Client: The target is a helix-hairpin-helix domain-containing protein from Dysosmobacter sp., and the binder is an antibody Fv.

Target: MGKRIAAVMEALGIRQVSDLVGRDPEELYRQECLLKGFQEDRCALYVWRTAVYYAEHPEPEAEKLKWWHWKDRPYPPAKEGEQP

Starting design: VH: EVKLLESGPGLVQPSQTLSLTCTVSGFSLTNYLVSWVRQPPGKGLEWIAAIWSDGDKLYNSALKSRLSINRDTSKSQVFLKMNSLQTEDTAIYFCTRGGGGSPLYYWGPGTMVTVSS VL: DIQMTQSPPSLSASLGDKVTITCQASQDVIQVLAWYQQKPGKAPRQLIRYASELALGTPSRFSGSGSGRDFSFSISNVASEDIASYYCLQILSGLTFGAGTKLEIK

Computed backbone of the complex, before any changes:
């Protein structure tokens, strides 16, 4: 995943952690798949969720830095709790 | 060998519903994005819709209210329906698959759809 | 909702010329832009990805540049096999083609 991931991240304007702030992991995953021309394993989405969570939390919880934490958990959490 | 082959009615009347089928071989629909792109005679390319390997769907926003994309993975087929056809929907319709660092890499030969009374 | 304004709509060149085609996006698309070639009667083929990277099998006389909203595509040493229509495509948000540029050899 090294060189292909780095090229895709650069194409998406991601060169450092702060570039992830405000980005949507689902959109990043879909854009990555489009740029590569095939659908990545779902674990790539979980890694995007982890990366954006990390970028947005000055004191991250250790459990939430494990990509498998996000396997069945969207980031940001549950849309039902969001106000307009 | 990756192959995509479009099939459709050829001639349809205004206000009717277009039904197109893309039959694929050489790959599984559960692993790749498949898109529809159209091109009116003598004009440019227009992306219409896509279906992701997990079945999620993406539509051209200008056409979304008239479109439905579906698939049958066991038959290796992707379907496009477009209702309320008008003459400006006359075009060659292409089925495409991602690859080679491109969302639109493998292309079928296209099928001509003429919307006329 | 991203519009791509491609110019010129047509272009006439002599063999050996350098030609340049431009695309302008209505919103920042970073470098998420590709260039396609479509020869008469054939399906399109990607020549450039990520704004500037040659796709596999693309001759080095083709080049792309730009980021953000403004993008250029050039052919150096135009050859007769380059007779085609050329399209930019943004893929950051949905997929939007430019209107195309028809290249002819005089």
């Amino acid at each position: 995943m090294g060189k292909r991931i780095a090229a895709v991240m650069e194409a998406l304007g991601i060169r450092q952690v702060s570039d992830l702030v405000g980005r949507d992991p689902e959109e990043l995953y879909r854009q990555e798949c489009l740029l590569k021309g095939f659908q990545e394993d779902r674990c790539a989405l979980y890694v995007w969720r982890t990366a954006v969570y990390y970028a947005e939390h000055p004191e991250p919880e250790a459990e939430k830095l494990k990509w498998w934490h996000w396997k069945d958990r969207p980031y940001p959490p549950a849309k039902e709790g969001e106000q307009p | 060998e990756v192959k995509l082959l479009e099939s459709g009615p050829g001639l349809v009347q205004p206000s009717q519903t277009l039904s197109l089928t893309c039959t694929v071989s050489g790959f599984s629909l559960t692993n790749y994005l498949v898109s529809w792109v159209r091109q009116p005679p003598g004009k440019g390319l227009e992306w219409i819709a896509a279906i992701w390997s997990d079945g999620d769907k993406l539509y051209n926003s200008a056409l979304k209210s008239r479109l439905s994309i579906n698939r049958d993975t066991s038959k290796s087929q992707v379907f496009l329906k477009m209702n309320s056809l008008q003459t400006e929907d006359t075009a060659i319709y292409f089925c495409t698959r991602g690859g080679g660092g491109s969302p639109l890499y493998y292309w079928g030969p296209g099928t001509m759809v003429t919307v006329s009374s | 909702d991203i519009q791509m304004t491609q110019s010129p709509p047509s272009l006439s060149a002599s063999l050996g010329d350098k030609v340049t085609i431009t695309c302008q996006a209505s919103q920042d698309v970073i470098q998420v832009l590709a260039w396609y070639q479509q020869k008469p009667g054939k399906a399109p083929r990607q020549l450039i990805r990520y704004a500037s990277e040659l796709a596999l099998g693309t001759p080095s006389r083709f080049s792309g540049s730009g980021s953000g909203r403004d993008f250029s595509f050039s052919i150096s040493n135009v050859a007769s096999e380059d007779i085609a229509s050329y399209y930019c495509l943004q893929i950051l948000s949905g997929l939007t083609f430019g209107a195309g540029t028809k290249l002819e050899i005089k």

How does it sit?

Consultant: Structures and binding effects here are all computed, not measured. Numbering runs sequentially along each chain. Light I30, Q31, V32, Y50 and I91 cover a helical patch formed by the target's A7, A11, L12, L34 and L35. Heavy W52 lies against target R30, C33 and L34, while heavy D54 and D56 form salt bridges with R30. Heavy CDR-H3 makes backbone hydrogen bonds to target K36 and G37. Each step is compared with the parent, the best design so far.

Client: Say we swap S to R at heavy position 102, which grazes target L34 through G37, and I to W at light 91, which rests on L34 and L35. Gain, loss, or no real change?

Consultant: A large predicted loss, with no reliable pose. Both replacements are bulkier, so either may crowd the interface.

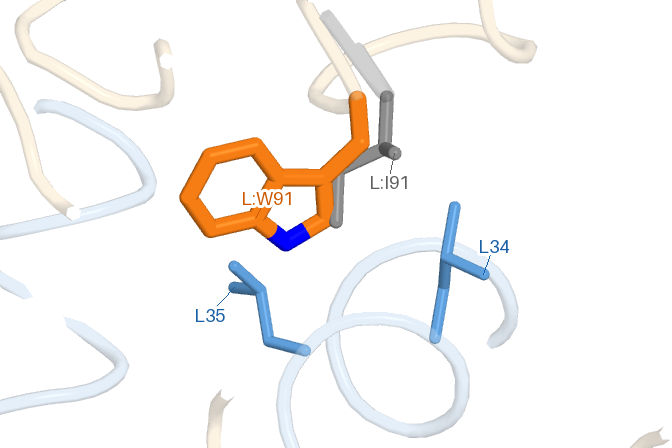
I to W at light 91 beside target L34 and L35, with the old side chain gray, the new orange and the target blue. Here and below, any dashes link polar atoms that lie close in one sampled model; the text follows the consensus of the predictions, so the two can differ.

Client: Heavy L33 brushes target L34, and heavy G101 bonds to K36's backbone. Would L to A at 33 with G to V at 101 compromise the hold?

Consultant: Yes, severely by prediction, leaving no trustworthy pose. Alanine removes hydrophobic bulk and valine restricts a flexible loop; either could be responsible.

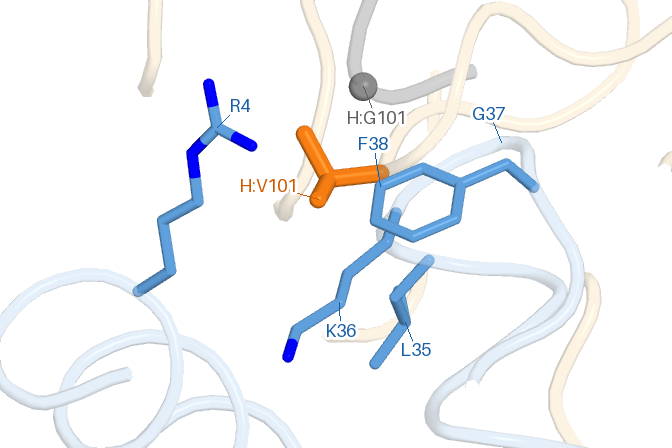
G to V at heavy 101, laid onto the parent's pose, near target R4 and L35 through F38.

Client: What's your estimate for Y to H at heavy 32, which leans on target F38, plus L to E at heavy 33, beside L34?

Consultant: Much weaker, by this estimate, and the pose is uncertain. More polar side chains probably suit these hydrophobic neighbors poorly.

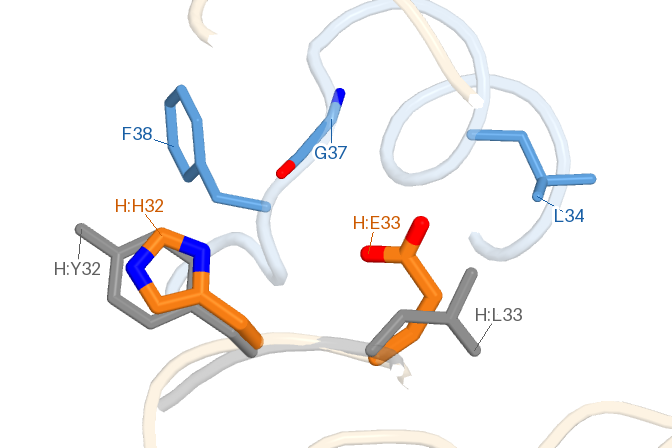
Y to H at heavy 32 and L to E at heavy 33, with target L34, G37 and F38.

Client: Say we put in G to R at heavy 98, just touching target G37, and Y to T at light 50, which covers A7, A11 and L35 and bonds to L35's backbone. Gain or loss?

Consultant: A steep predicted loss, without a dependable pose. Threonine probably cannot match the ring's reach, and arginine may not fit.

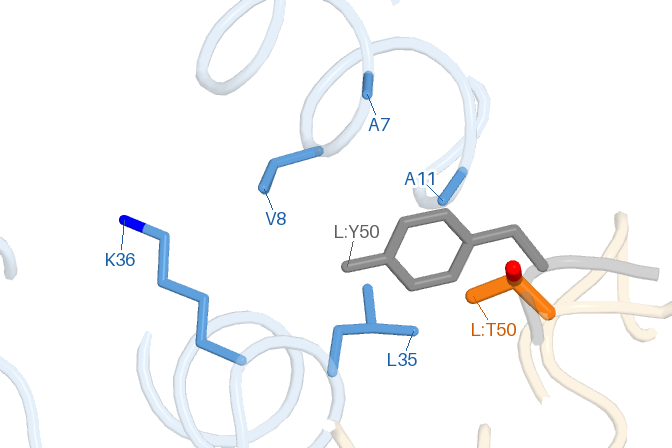
Y to T at light 50, with target A7, V8, A11, L35 and K36.

Client: Light I30 sits against target L12. Would I to Y there loosen the hold?

Consultant: Unlikely; the predicted hold tightens greatly. Tyrosine keeps L12 and also reaches target G13 and R23, so the broad ring probably covers surface that isoleucine leaves bare. This becomes the parent.

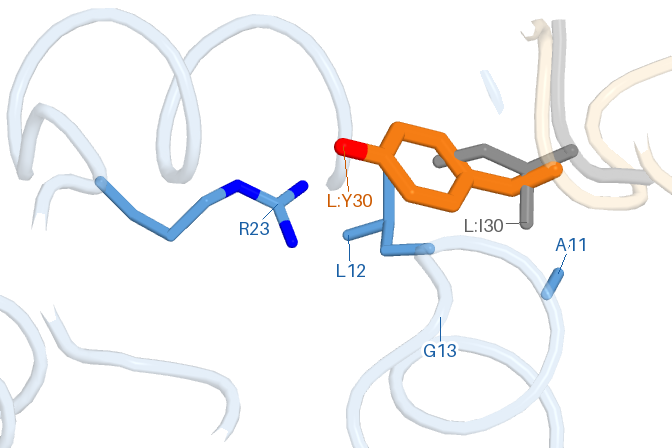
I to Y at light 30, with target A11, L12, G13 and R23.

Client: Heavy L33 skims target L34, and heavy L58 has no lasting contact. Does L to I at 33 with L to F at 58 strengthen, weaken or preserve binding?

Consultant: Strengthens, by this estimate, and both carry forward. Heavy I33 now meets target F38, and heavy F58 grazes R30. The salt bridges from heavy D54 and D56 to R30 disappear, so improved packing may outweigh them, though neither swap can take sole credit.

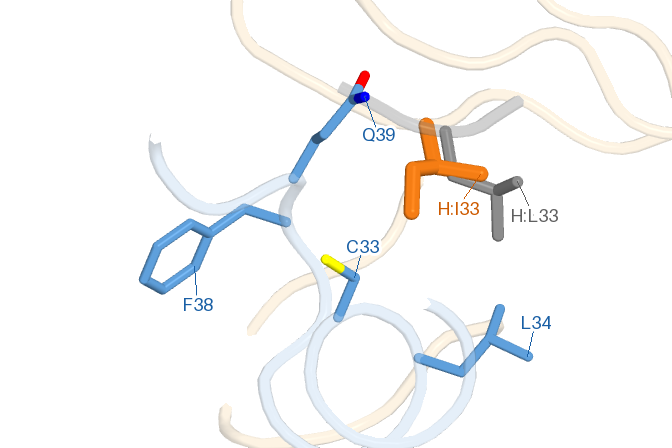
L to I at heavy 33, with target C33, L34, F38 and Q39.

Client: Say we add G to T at heavy 101, now only brushing target L35 and K36, and G to D at light 94, which has no steady partner. What changes?

Consultant: Predicted binding drops. Light D94 gains a salt bridge to target R30, and heavy T101 touches R4 and bonds to K36's backbone. But heavy P103 leaves L34, and light Y50 loses its bond to L35. The rearrangement may cost more than the new contacts return.

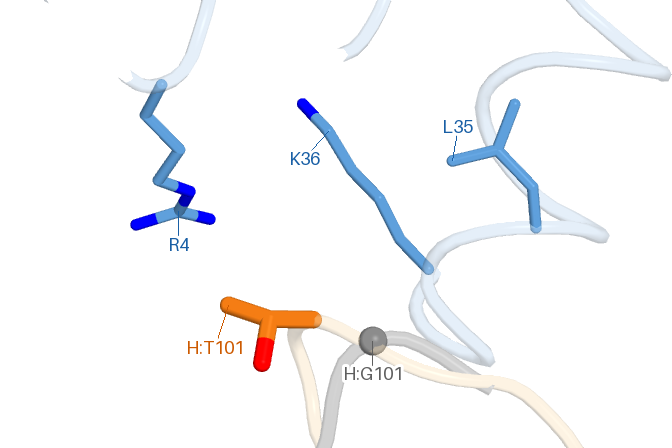
G to T at heavy 101, with target R4, L35 and K36.

Client: Would that same G to T compromise the hold if paired with Q to R at light 31, which touches target A11 and bonds to its backbone?

Consultant: Yes, the modelled hold weakens. Light R31 keeps the A11 contacts, while heavy T101 again reaches R4 and K36, and the same heavy P103 and light Y50 contacts vanish. That points toward threonine, though it is never tested alone.

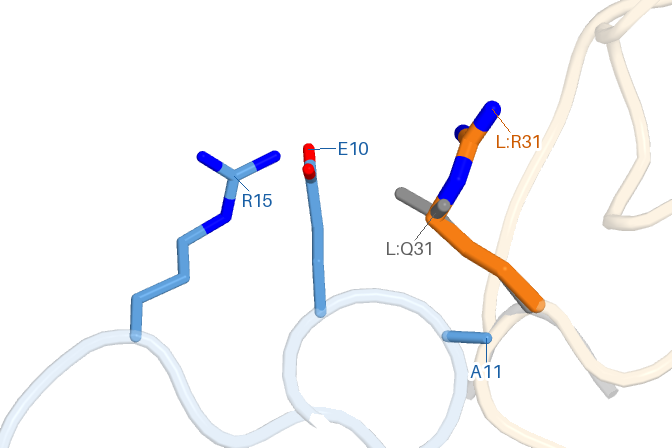
Q to R at light 31, with target E10, A11 and R15.

Client: Light L92 lies against target Q31 and hydrogen-bonds to it through its own backbone. Your estimate for L to F?

Consultant: Binding is preserved, by this estimate. Phenylalanine makes the same contacts, apparently adding little, so the parent stays.

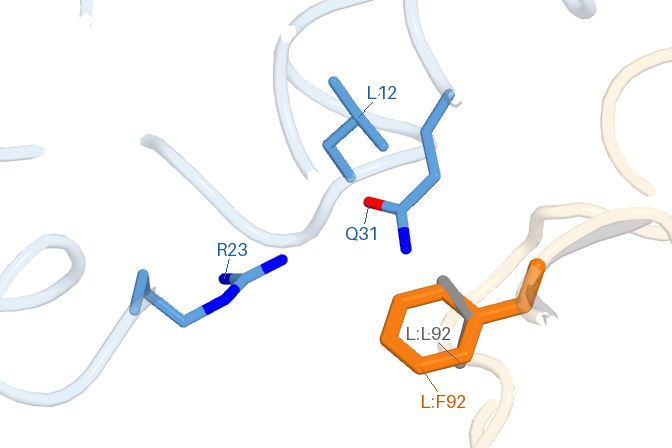
L to F at light 92, with target L12, R23 and Q31.

Client: Say we combine L to F at light 92 with V to I at light 29, which scarcely meets target A11. Gain, loss or neither?

Consultant: A predicted gain, and both are kept. Light F92 still holds Q31, light I29 has no stable target contact, and light I91 picks up packing against L35. Since F92 alone is neutral, I29 seems to help indirectly, perhaps by settling the loops, alone or with F92.

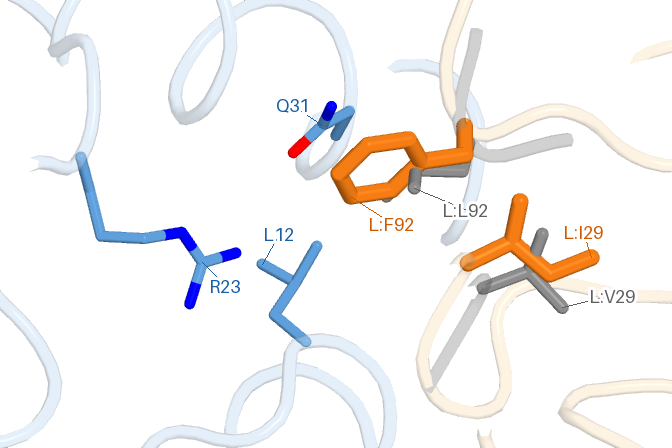
L to F at light 92 and V to I at light 29, with target L12, R23 and Q31.

Client: Heavy S53 hydrogen-bonds to target Q39 through both backbone and side chain. Would S to A hurt?

Consultant: Unlikely; the predicted hold stays about the same. Alanine keeps the backbone bond and nestles against Q39, suggesting the hydroxyl is dispensable. The parent keeps serine.

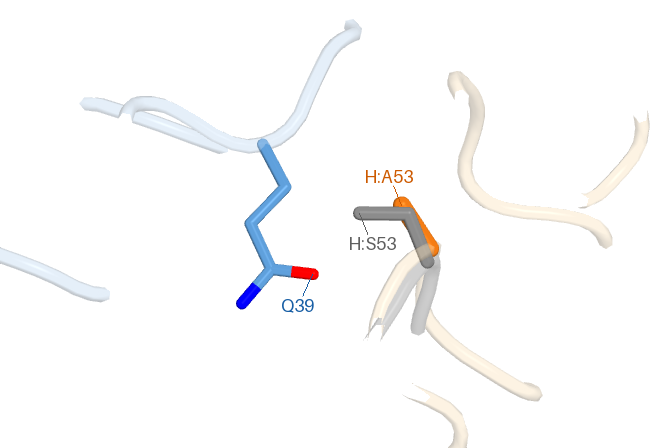
S to A at heavy 53, beside target Q39.

Client: How would you rate G to K at heavy 101, skirting target L35 and K36, with E to N at light 53, which grazes A7?

Consultant: Far weaker, by this estimate. Light N53 still grazes A7. Heavy K101 bonds to K36's backbone, but heavy G99 loses G37, and heavy P103 and light I91 come off L34. The loop probably shifts, and the added positive charge may be unwelcome near target R4 and K36.

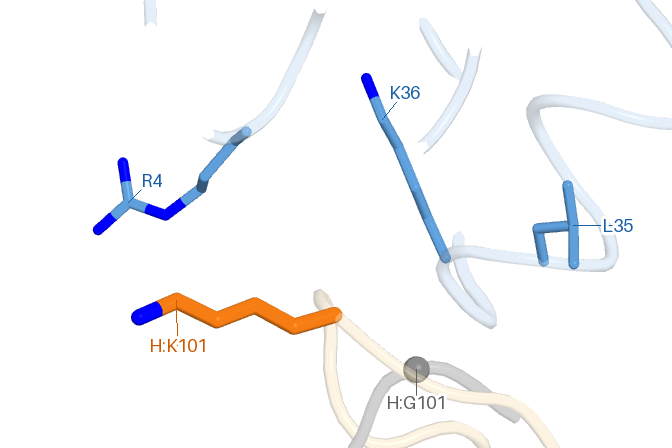
G to K at heavy 101, with target R4, L35 and K36.

Client: Say we make I to K at heavy 33, against target F38, and S to N at heavy 53, bonded to Q39. Gain or loss?

Consultant: A major predicted loss, with no credible pose. A charge beside F38 is a plausible cause, though asparagine may also crowd Q39.

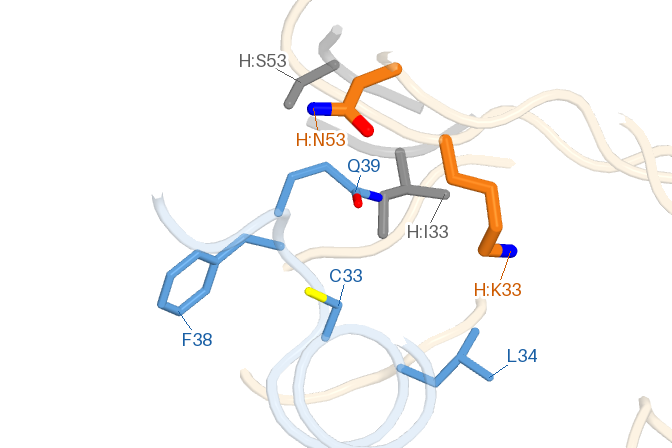
I to K at heavy 33 and S to N at heavy 53, with target C33, L34, F38 and Q39.

Client: Heavy G99 pairs backbone to backbone with target G37. Would G to M compromise the hold?

Consultant: Yes, it is predicted to weaken. That bond survives and heavy G101 gains one to K36, so the contacts don't explain it. Glycine's flexibility may matter here.

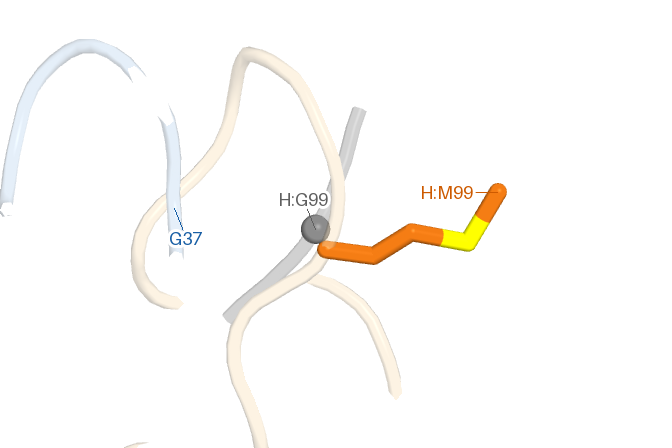
G to M at heavy 99, beside target G37.

Client: Heavy F58 now rests on target R30. Does F to Y strengthen, weaken or preserve binding?

Consultant: Preserves it, by this estimate. Either ring lies against R30, and the hydroxyl seems to add nothing. Phenylalanine stays.

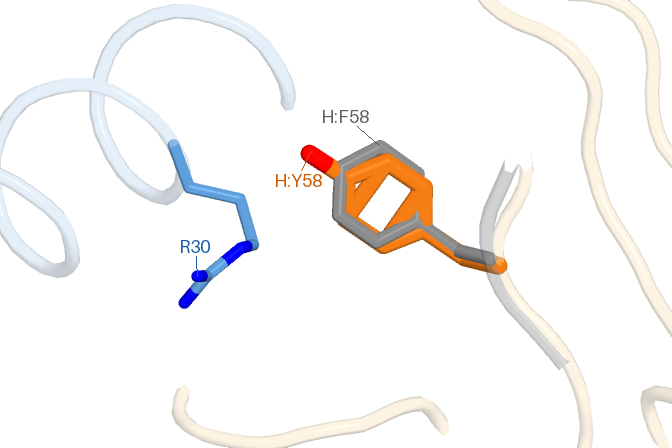
F to Y at heavy 58, beside target R30.

Client: Say we try S to Y at heavy 102, grazing target L34 through G37, and P to I at heavy 103, resting on L34. Any change?

Consultant: No real predicted change, so the parent stands. Heavy Y102 only grazes, and heavy I103 moves to L35. Heavy G101 gains a bond to K36 and light I91 reaches Q31, while heavy F58, heavy G99 and light V32 lose R30, G37 and L35 respectively. These trades seem to cancel.

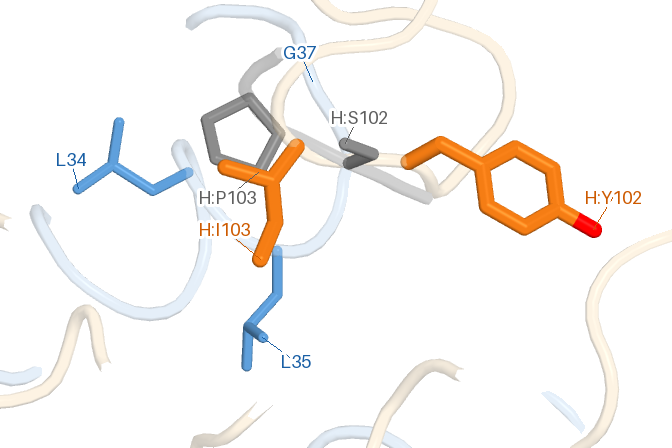
S to Y at heavy 102 and P to I at heavy 103, with target L34, L35 and G37.

Client: Heavy D54 now lies against target Q39, bonding through backbone and side chain. Would D to I compromise the hold?

Consultant: Yes, the computed hold weakens. Isoleucine keeps the packing and backbone bond but loses the side-chain bond, so this spot probably prefers a polar group.

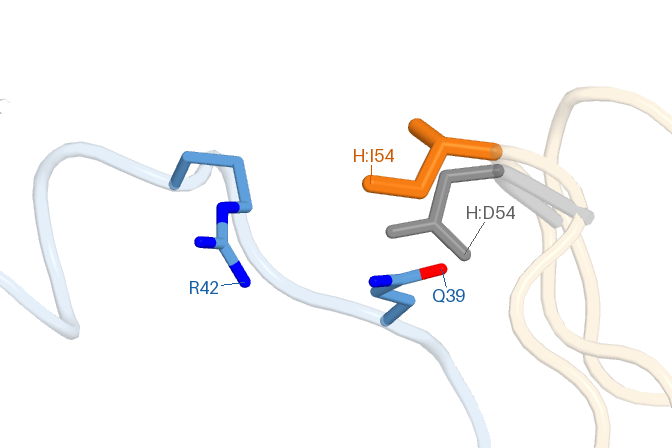
D to I at heavy 54, with target Q39 and R42.

Client: Which design comes out best?

Consultant: The one with heavy I33 and F58 and light I29, Y30 and F92. It is predicted to bind far better than the start, with a confidently modelled interface, although light R49 sits near the like-charged target R4.

Final design: VH: EVKLLESGPGLVQPSQTLSLTCTVSGFSLTNYIVSWVRQPPGKGLEWIAAIWSDGDKFYNSALKSRLSINRDTSKSQVFLKMNSLQTEDTAIYFCTRGGGGSPLYYWGPGTMVTVSS VL: DIQMTQSPPSLSASLGDKVTITCQASQDIYQVLAWYQQKPGKAPRQLIRYASELALGTPSRFSGSGSGRDFSFSISNVASEDIASYYCLQIFSGLTFGAGTKLEIK

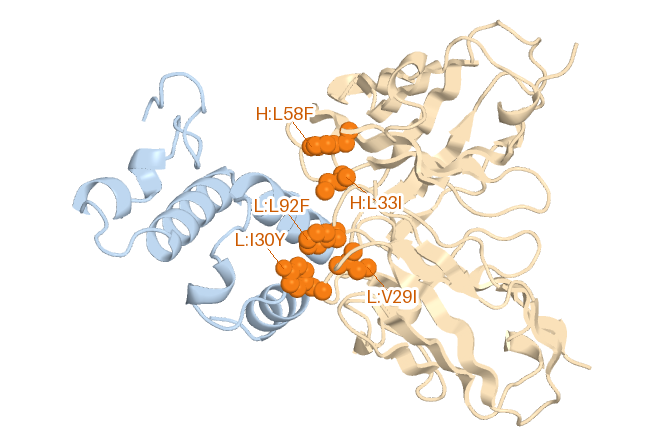
The whole final complex, with the target pale blue, the binder pale orange and side chains that differ from the start as orange spheres.

Client: So what does this target want?

Consultant: The predictions favor hydrophobic and aromatic cover. The clearest gain is tyrosine at light 30, spanning target L12, G13 and R23. Light V32, Y50 and I91 and heavy W52 cover the patch around A11, L34 and L35, with light I29 and F92 favored as a pair. Heavy 33 suits isoleucine against F38, and heavy 58 takes phenylalanine or tyrosine against R30. Target Q39 favors aspartate at heavy 54, while serine or alanine serves at heavy 53.

The predictions also favor keeping glycine at heavy 99 and probably 101. Avoid charge at heavy 33, a smaller residue at light 50 and tryptophan at light 91, though those warnings, like the one at 101, come from paired swaps. An extra salt bridge or backbone bond does not by itself ensure better predicted binding.